The target is 30S ribosomal protein S15 from Planctomycetia.

Target sequence: MTLWKPVRLRWCSQADVLTAFQIVGREIRNKCRRFDGEGLSQADASELAGRIREQRELVRQLIDSRDGRRVRHLLKLNRKLRRRLLELAEKNGLEGTVLRSK

Starting nanobody, numbered sequentially along the chain: QVQLVESGGGSVQPGESLRLSCQASGRSVSLFAMAWYRQAPGKQRELVARIGSGGVTLYGDSAWGRFTISRDNTRNTVYLQMTSLNVEDTAVYYCNGEVVVNIRRDITVDYWGRGTQVTVSS

Backbone model:
Amino acid sequence: MTLWKPVRLRWCSQADVLTAFQIVGREIRNKCRRFDGEGLSQADASELAGRIREQRELVRQLIDSRDGRRVRHLLKLNRKLRRRLLELAEKNGLEGTVLRSK
Amino acid sequence: QVQLVESGGGSVQPGESLRLSCQASGRSVSLFAMAWYRQAPGKQRELVARIGSGGVTLYGDSAWGRFTISRDNTRNTVYLQMTSLNVEDTAVYYCNGEVVVNIRRDITVDYWGRGTQVTVSS
Repeated sequence: MTLWKPVRLRWCSQADVLTAFQIVGREIRNKCRRFDGEGLSQADASELAGRIREQRELVRQLIDSRDGRRVRHLLKLNRKLRRRLLELAEKNGLEGTVLRSK
Repeated sequence: QVQLVESGGGSVQPGESLRLSCQASGRSVSLFAMAWYRQAPGKQRELVARIGSGGVTLYGDSAWGRFTISRDNTRNTVYLQMTSLNVEDTAVYYCNGEVVVNIRRDITVDYWGRGTQVTVSS
């Protein structure tokens, strides 16, 4: 069991968390675009999955901000990125590669 | 198989600094999210700092402003620079590495070091 419920993590401010979310999101989208249709390795997929998880954690830093609409919107954007990654992995045959890691 | 070995712990006085190192071996951790956790006597283990494979850092409230996590993928090493230490920072500090192994199921594997003791006392 490796999942610990983290204590609250902090950037400098709420604006800094949003900026980090956008930067990470842009990096994810740029890499997905580069791998569209080919070239996505198991290592690339694992990295992108990790970045998507990090972006989700950034959104969790905003839960107590009392802006539930923003949190829901950002989670929706994060889920879209995950869906995009899964689509690219399927196109590159990595579904079987991920299953090999068992 | 990844092994993580921490070093750099020791006894210091309040206000002083320490730099912890986490040496990884067995495979490259360049794709891992790396972190430092700590556990003080009688307390639950808590996240101190985390650094993603792309260099994005997050800090717990207790570390904010005083500690800096960094990584050097060419040395397969992660660091925690601790400054302005106080007695509440006394704990065993653990290195952690996390990697996604199943992207469909969003499953990760964690690796832990054995820890290094940091003691802050006058």

All structures and changes in binding described here are computed rather than measured.

## G54I/V101A

Predicted affinity after G54I/V101A stands below that of the parent, the best design so far and at this point the starting one. In CDR2, G54 only grazes target R51, whereas isoleucine rests against both R51 and V24. In CDR3, position 101 stays at the edge of target V98, with alanine also brushing L99. The added contact brings no net benefit, and the cost cannot be assigned to either replacement alone.

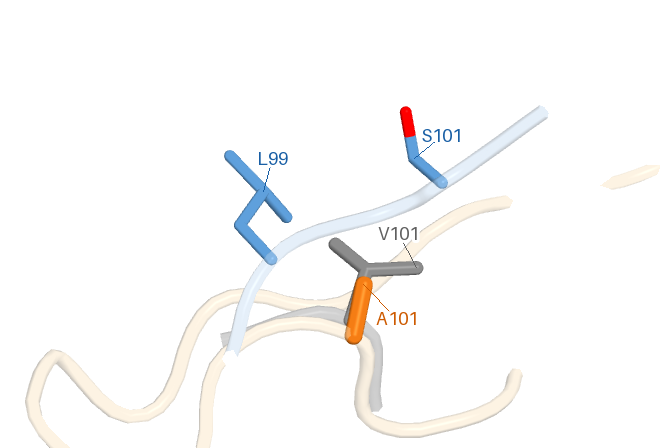
V101A beside target L99 and S101, with the old side chain gray, the new one orange and target residues blue. Dashes in these pictures mark polar contacts in a single prediction; only those that persist from model to model count as bonds in the text.

## G54A

Carrying G54A, the binder forms a predicted interaction with the target that roughly matches the parent's. The new methyl group turns a glancing approach to target R51 into direct contact, and framework L47 picks up target V7. There appears to be room for a small side chain, but little reward for it, and glycine stays.

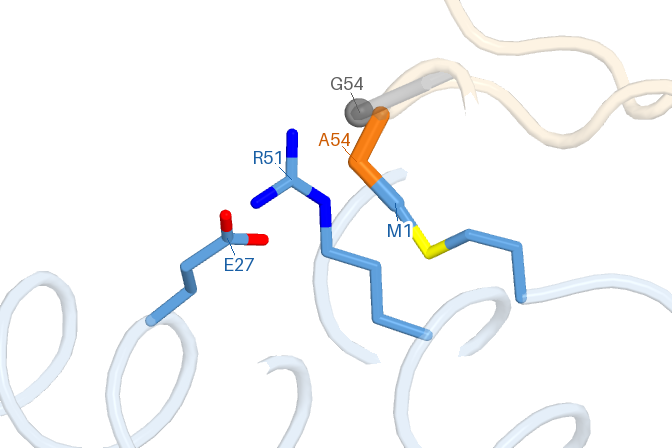
G54A with target M1, E27 and R51.

## T108D/D110G

With T108D/D110G, the modelled hold on the target loosens. In CDR3, T108 lies against R53 of a target helix; aspartate keeps that contact and adds a salt bridge. Position 110 has no lasting contact before or after. Binder D106 loses its packing against R53, while contacts around target L9 to C12 rearrange. The new charge pair may disturb an arginine that is already engaged, though the flexibility of glycine at 110 could also contribute.

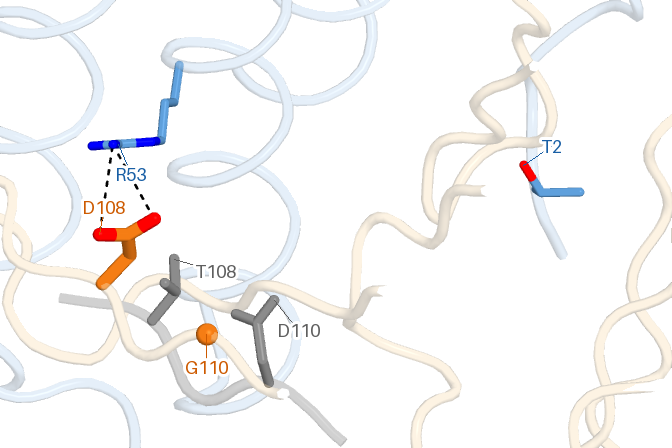
T108D/D110G with target T2 and R53.

## T57P

Affinity after T57P is predicted to stand above the parent's. This CDR2 threonine scarcely reaches target W11, but proline settles against it. Proline rings pair well with aromatic side chains and also restrict the backbone, so both packing and a steadier CDR2 may help. The variant becomes the parent.

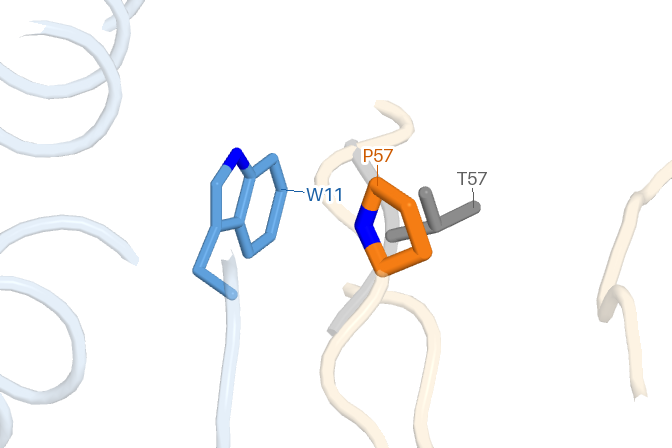
T57P with target W11.

## T108Q

Carrying T108Q, the binder is predicted to interact far more weakly than the parent. Glutamine preserves the contact with target R53 and adds a hydrogen bond to it, but binder E98 loses its salt bridge to the same arginine. As in the variant with aspartate here, a new bond to R53 coincides with the loss of another contact to it. Compact threonine may suit the site because it leaves its neighbors undisturbed.

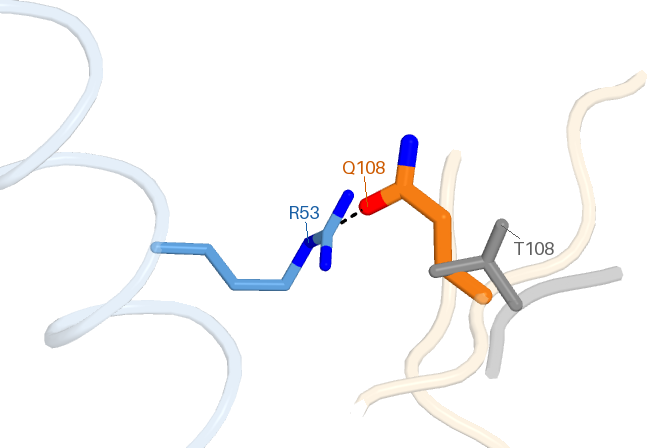
T108Q with target R53.

## D106Y

With D106Y, the predicted hold loosens greatly. In CDR3, D106 lies against target R53 and forms salt bridges with R53 and R56, which are a helical turn apart. Tyrosine gives these up and leans on target R82 instead. A neutral ring seems a poor substitute for a carboxylate placed between positive charges.

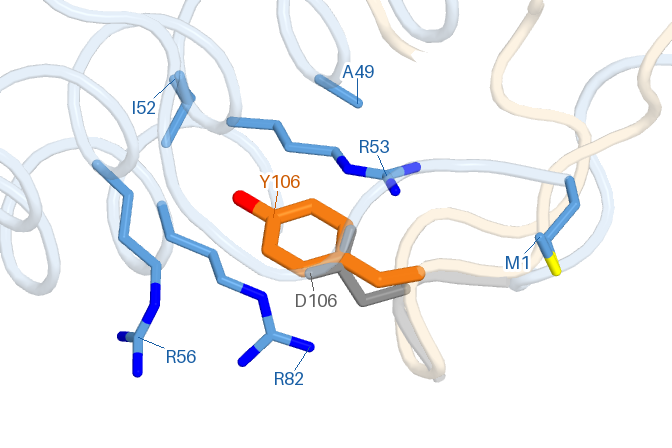
D106Y with target M1, A49, I52, R53, R56 and R82.

## G55H

Computed affinity after G55H stands about level with the parent's. The CDR2 glycine just brushes target E54, while histidine reaches target W4. Binder L58 also gains contact with target V7, and framework D61 a salt bridge with target R8. The position accepts a ring, but these additions yield no clear gain and G55 is retained.

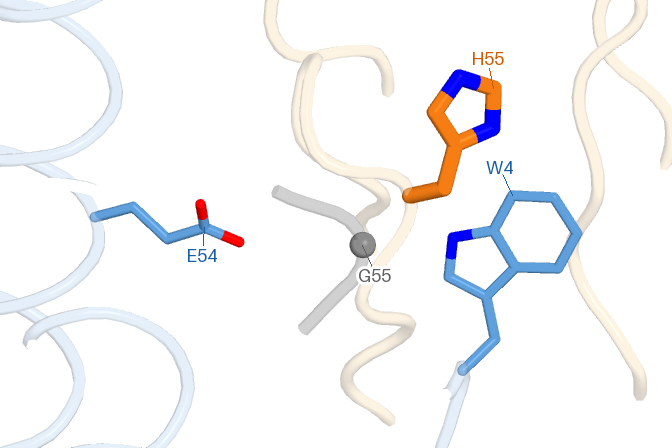
G55H with target W4 and E54.

## N102S

Carrying N102S, the binder forms a much weaker modelled interaction than the parent. N102 in CDR3 sits against G96, in a loop near the target's C-terminus, and the shorter serine almost loses touch with it. New contacts from binder I103 to target L85 and from binder R104 to target E90 do not compensate. Position 102 probably needs enough reach to meet this loop.

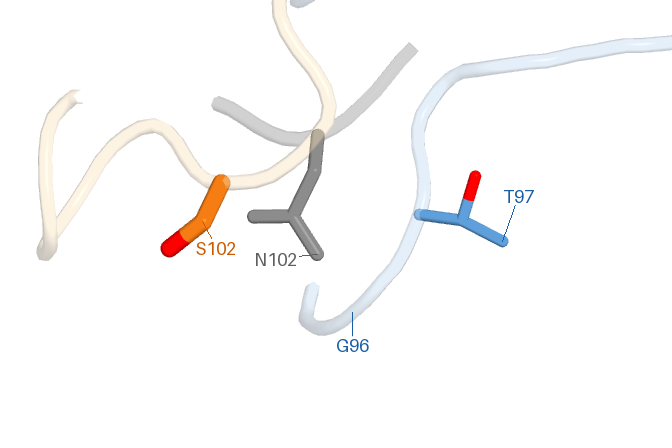
N102S with target G96 and T97.

## L58F

With L58F, the predicted hold tightens. The parent's CDR2 leucine contacts target W11 and E57. Phenylalanine leaves W11, keeps E57, and extends to target L9, L58 and Q61; binder N102 also gains contact with target T97. The broader ring plausibly fills the space between the target's N-terminal segment and its helix, covering leucines and the hydrocarbon portions of polar side chains. This variant is the new parent.

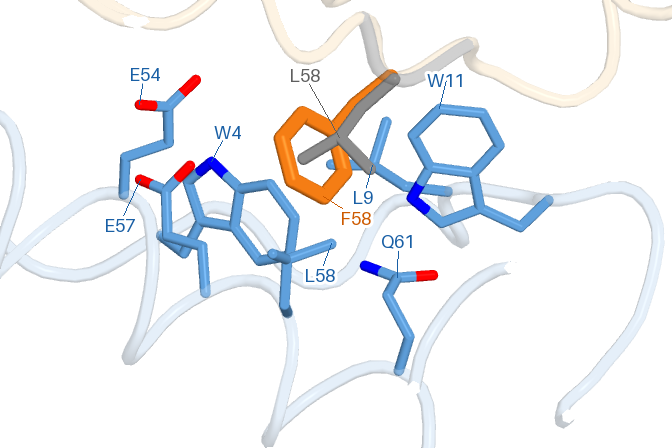
L58F with target W4, L9, W11, E54, E57, L58 and Q61.

## V101K

Predicted affinity after V101K falls far below the parent's. V101 now forms a backbone hydrogen bond with target V98 and rests against L99. Lysine keeps both and adds a backbone bond to L99, and binder F58 gains target E54. However, binder G54 loses its hydrogen bond to E54, while I103 and D106 lose packing against target A49 and R53, respectively. Valine favors an extended backbone and may position CDR3 better than flexible lysine does.

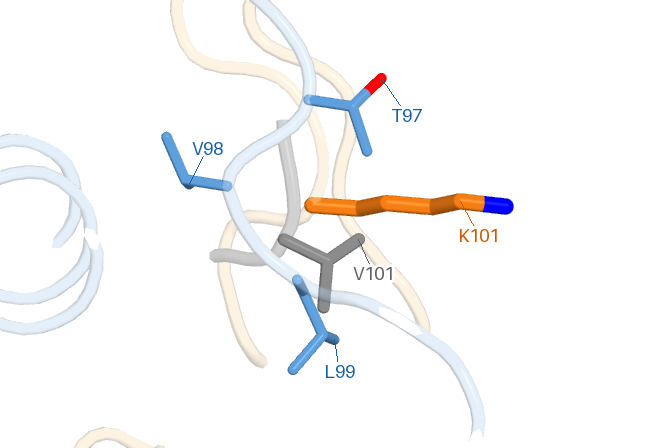
V101K with target T97, V98 and L99.

## V56R/T108Y

Carrying V56R/T108Y, the binder is predicted to interact much more weakly than the parent. In CDR2, V56 lies against target E54 and bonds to it through the backbone. Arginine instead meets target W4 and pairs with E27, but brings its positive charge close to target R51. Tyrosine at 108 retains target R53, contacts A49 and hydrogen-bonds to the A49 backbone.

The pose shifts. Binder R50 and R104 gain salt bridges to target E54 and E90, but binder G54 loses its bond to E54, and F58 leaves target E57 and L58. Either bulky replacement could be responsible, and charge repulsion may add to the cost.

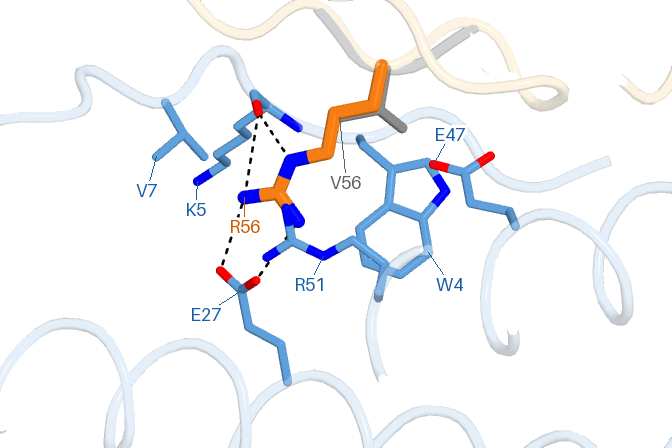
V56R with target W4, K5, V7, E27, E47 and R51, the old binder laid onto the new pose.

## R104N

With R104N, the computed hold loosens sharply. Both residues at this CDR3 position contact target G96 and make a backbone hydrogen bond to target R82. The apparent loss is distant, in the bond from binder G54 to target E54. The local contacts do not explain so large a drop.

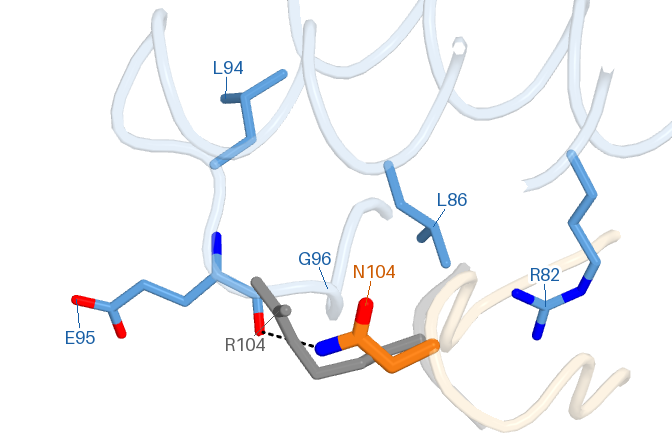
R104N with target R82, L86, L94, E95 and G96.

## T108N

Affinity after T108N is predicted to lie far below the parent's. Threonine rests against target R53, but the asparagine variant has no reliable modelled pose, so its contacts cannot be read. Every variant that replaces T108 has fared worse, suggesting that its small, branched shape matters more than additional polar groups.

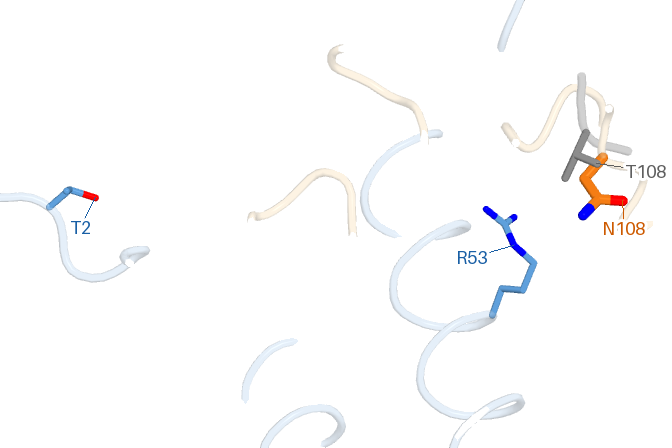
T108N with target T2 and R53.

## D106S

Carrying D106S, the binder forms a far weaker predicted interaction than the parent, and its placement on the target becomes uncertain. Serine lacks the charge that pairs D106 with target R53 and R56. Since a small neutral residue and a large one both fare badly, loss of the carboxylate is the likely common cause.

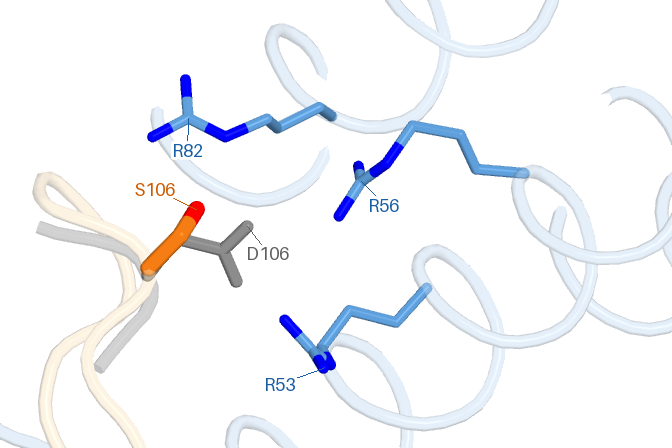
D106S with target R53, R56 and R82.

## S53T/N102D

With S53T/N102D, the modelled hold tightens. In CDR2, serine only skims the target helix, while threonine, with its extra methyl group, fits against E47, G50 and R51. In CDR3, aspartate preserves asparagine's contacts with target G96 and T97, including the hydrogen bond to T97. It keeps the reach that serine at 102 lacks, and its charge may suit this arginine-rich target. Neither replacement is tested alone, so the gain belongs to the pair, which passes into the parent.

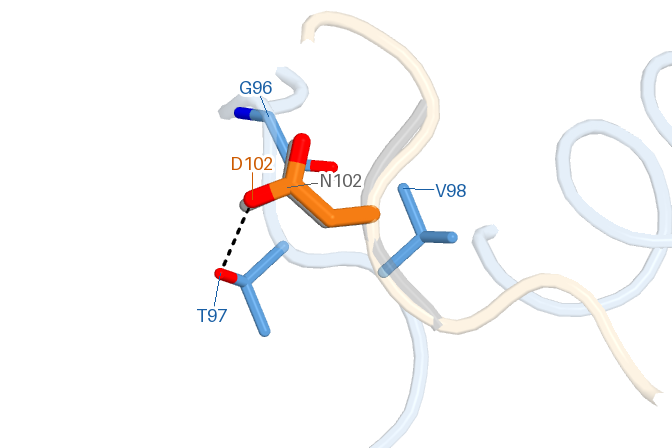
N102D with target G96, T97 and V98.

## L31M/V56H

Predicted affinity after L31M/V56H stands below the parent's. In CDR1, methionine keeps leucine's contact with target A43 but exchanges E47 for L99. Histidine at 56 retains valine's packing and backbone bond with target E54, while trading W4 for target L58. Binder Y59 gains a backbone bond with target R8, and W64 a contact with L9. The original aliphatic residues may fit better, but their contributions cannot be separated.

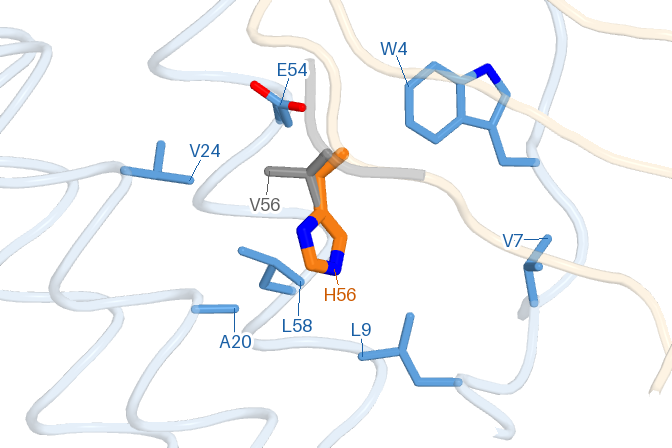
V56H with target W4, V7, L9, A20, V24, E54 and L58.

## G54D

Carrying G54D, the binder is predicted to interact far more weakly than the parent, and no dependable pose emerges. The parent's G54 makes backbone hydrogen bonds to target W4 and E54. Aspartate would add bulk and negative charge near target E54 and E27, which may outweigh any attraction to R51. With alanine tolerated and the isoleucine-containing variant weaker, the site seems to suit small, uncharged residues.

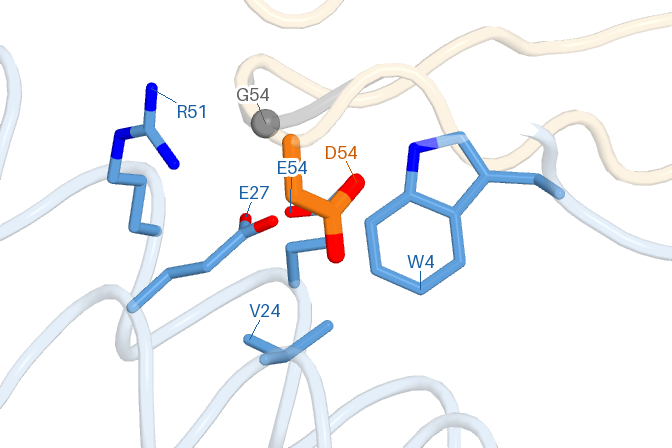
G54D with target W4, V24, E27, R51 and E54, the variant laid onto the parent's pose.

## What the predictions favor

The best design carries S53T/T57P/L58F/N102D. Its predicted binding is far stronger than that of the starting nanobody, and its interface is modelled with confidence.

Final sequence: QVQLVESGGGSVQPGESLRLSCQASGRSVSLFAMAWYRQAPGKQRELVARIGTGGVPFYGDSAWGRFTISRDNTRNTVYLQMTSLNVEDTAVYYCNGEVVVDIRRDITVDYWGRGTQVTVSS

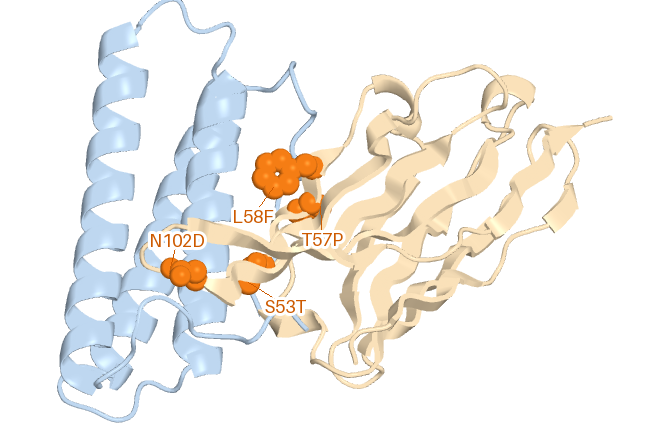
The final complex, with the target pale blue, the binder pale orange and side chains that differ from the start as orange spheres.

In CDR2, the predictions favor proline at 57 and an aromatic ring at 58, each supported by a single replacement. In the final model P57 lies against target W4 and P6 rather than W11, so its benefit may owe more to backbone shape than to one partner. P57 and Y59 pair through their backbones with the target's N-terminal segment, while F58 covers target V7, L9, E57, L58 and Q61. Position 54 is best kept small and neutral, within the stretch from 54 to 56 whose backbone bonds to target E54. Both variants that enlarge V56 are weaker in the predictions, though each carries a second replacement.

In CDR3, the predictions favor aspartate at 106 for target R53 and R56, with compact T108 alongside and binder E98 free to pair with R53. The target's C-terminal loop is best met by valine at 101 and a residue the size of asparagine or aspartate at 102, with the aspartate supported together with T53 in CDR2. R104 is worth keeping, although the reason is unclear. I103, never varied, supplies hydrophobic contact with target A45, A49, L86 and V98.

The changes to avoid are neutralizing 106, shortening 102, introducing charge at 54 or 101, and replacing T108 to gain another bond to target R53. On this surface, added polar bonds often come at the expense of existing contacts, and the predictions favor modest improvements in fit that preserve them.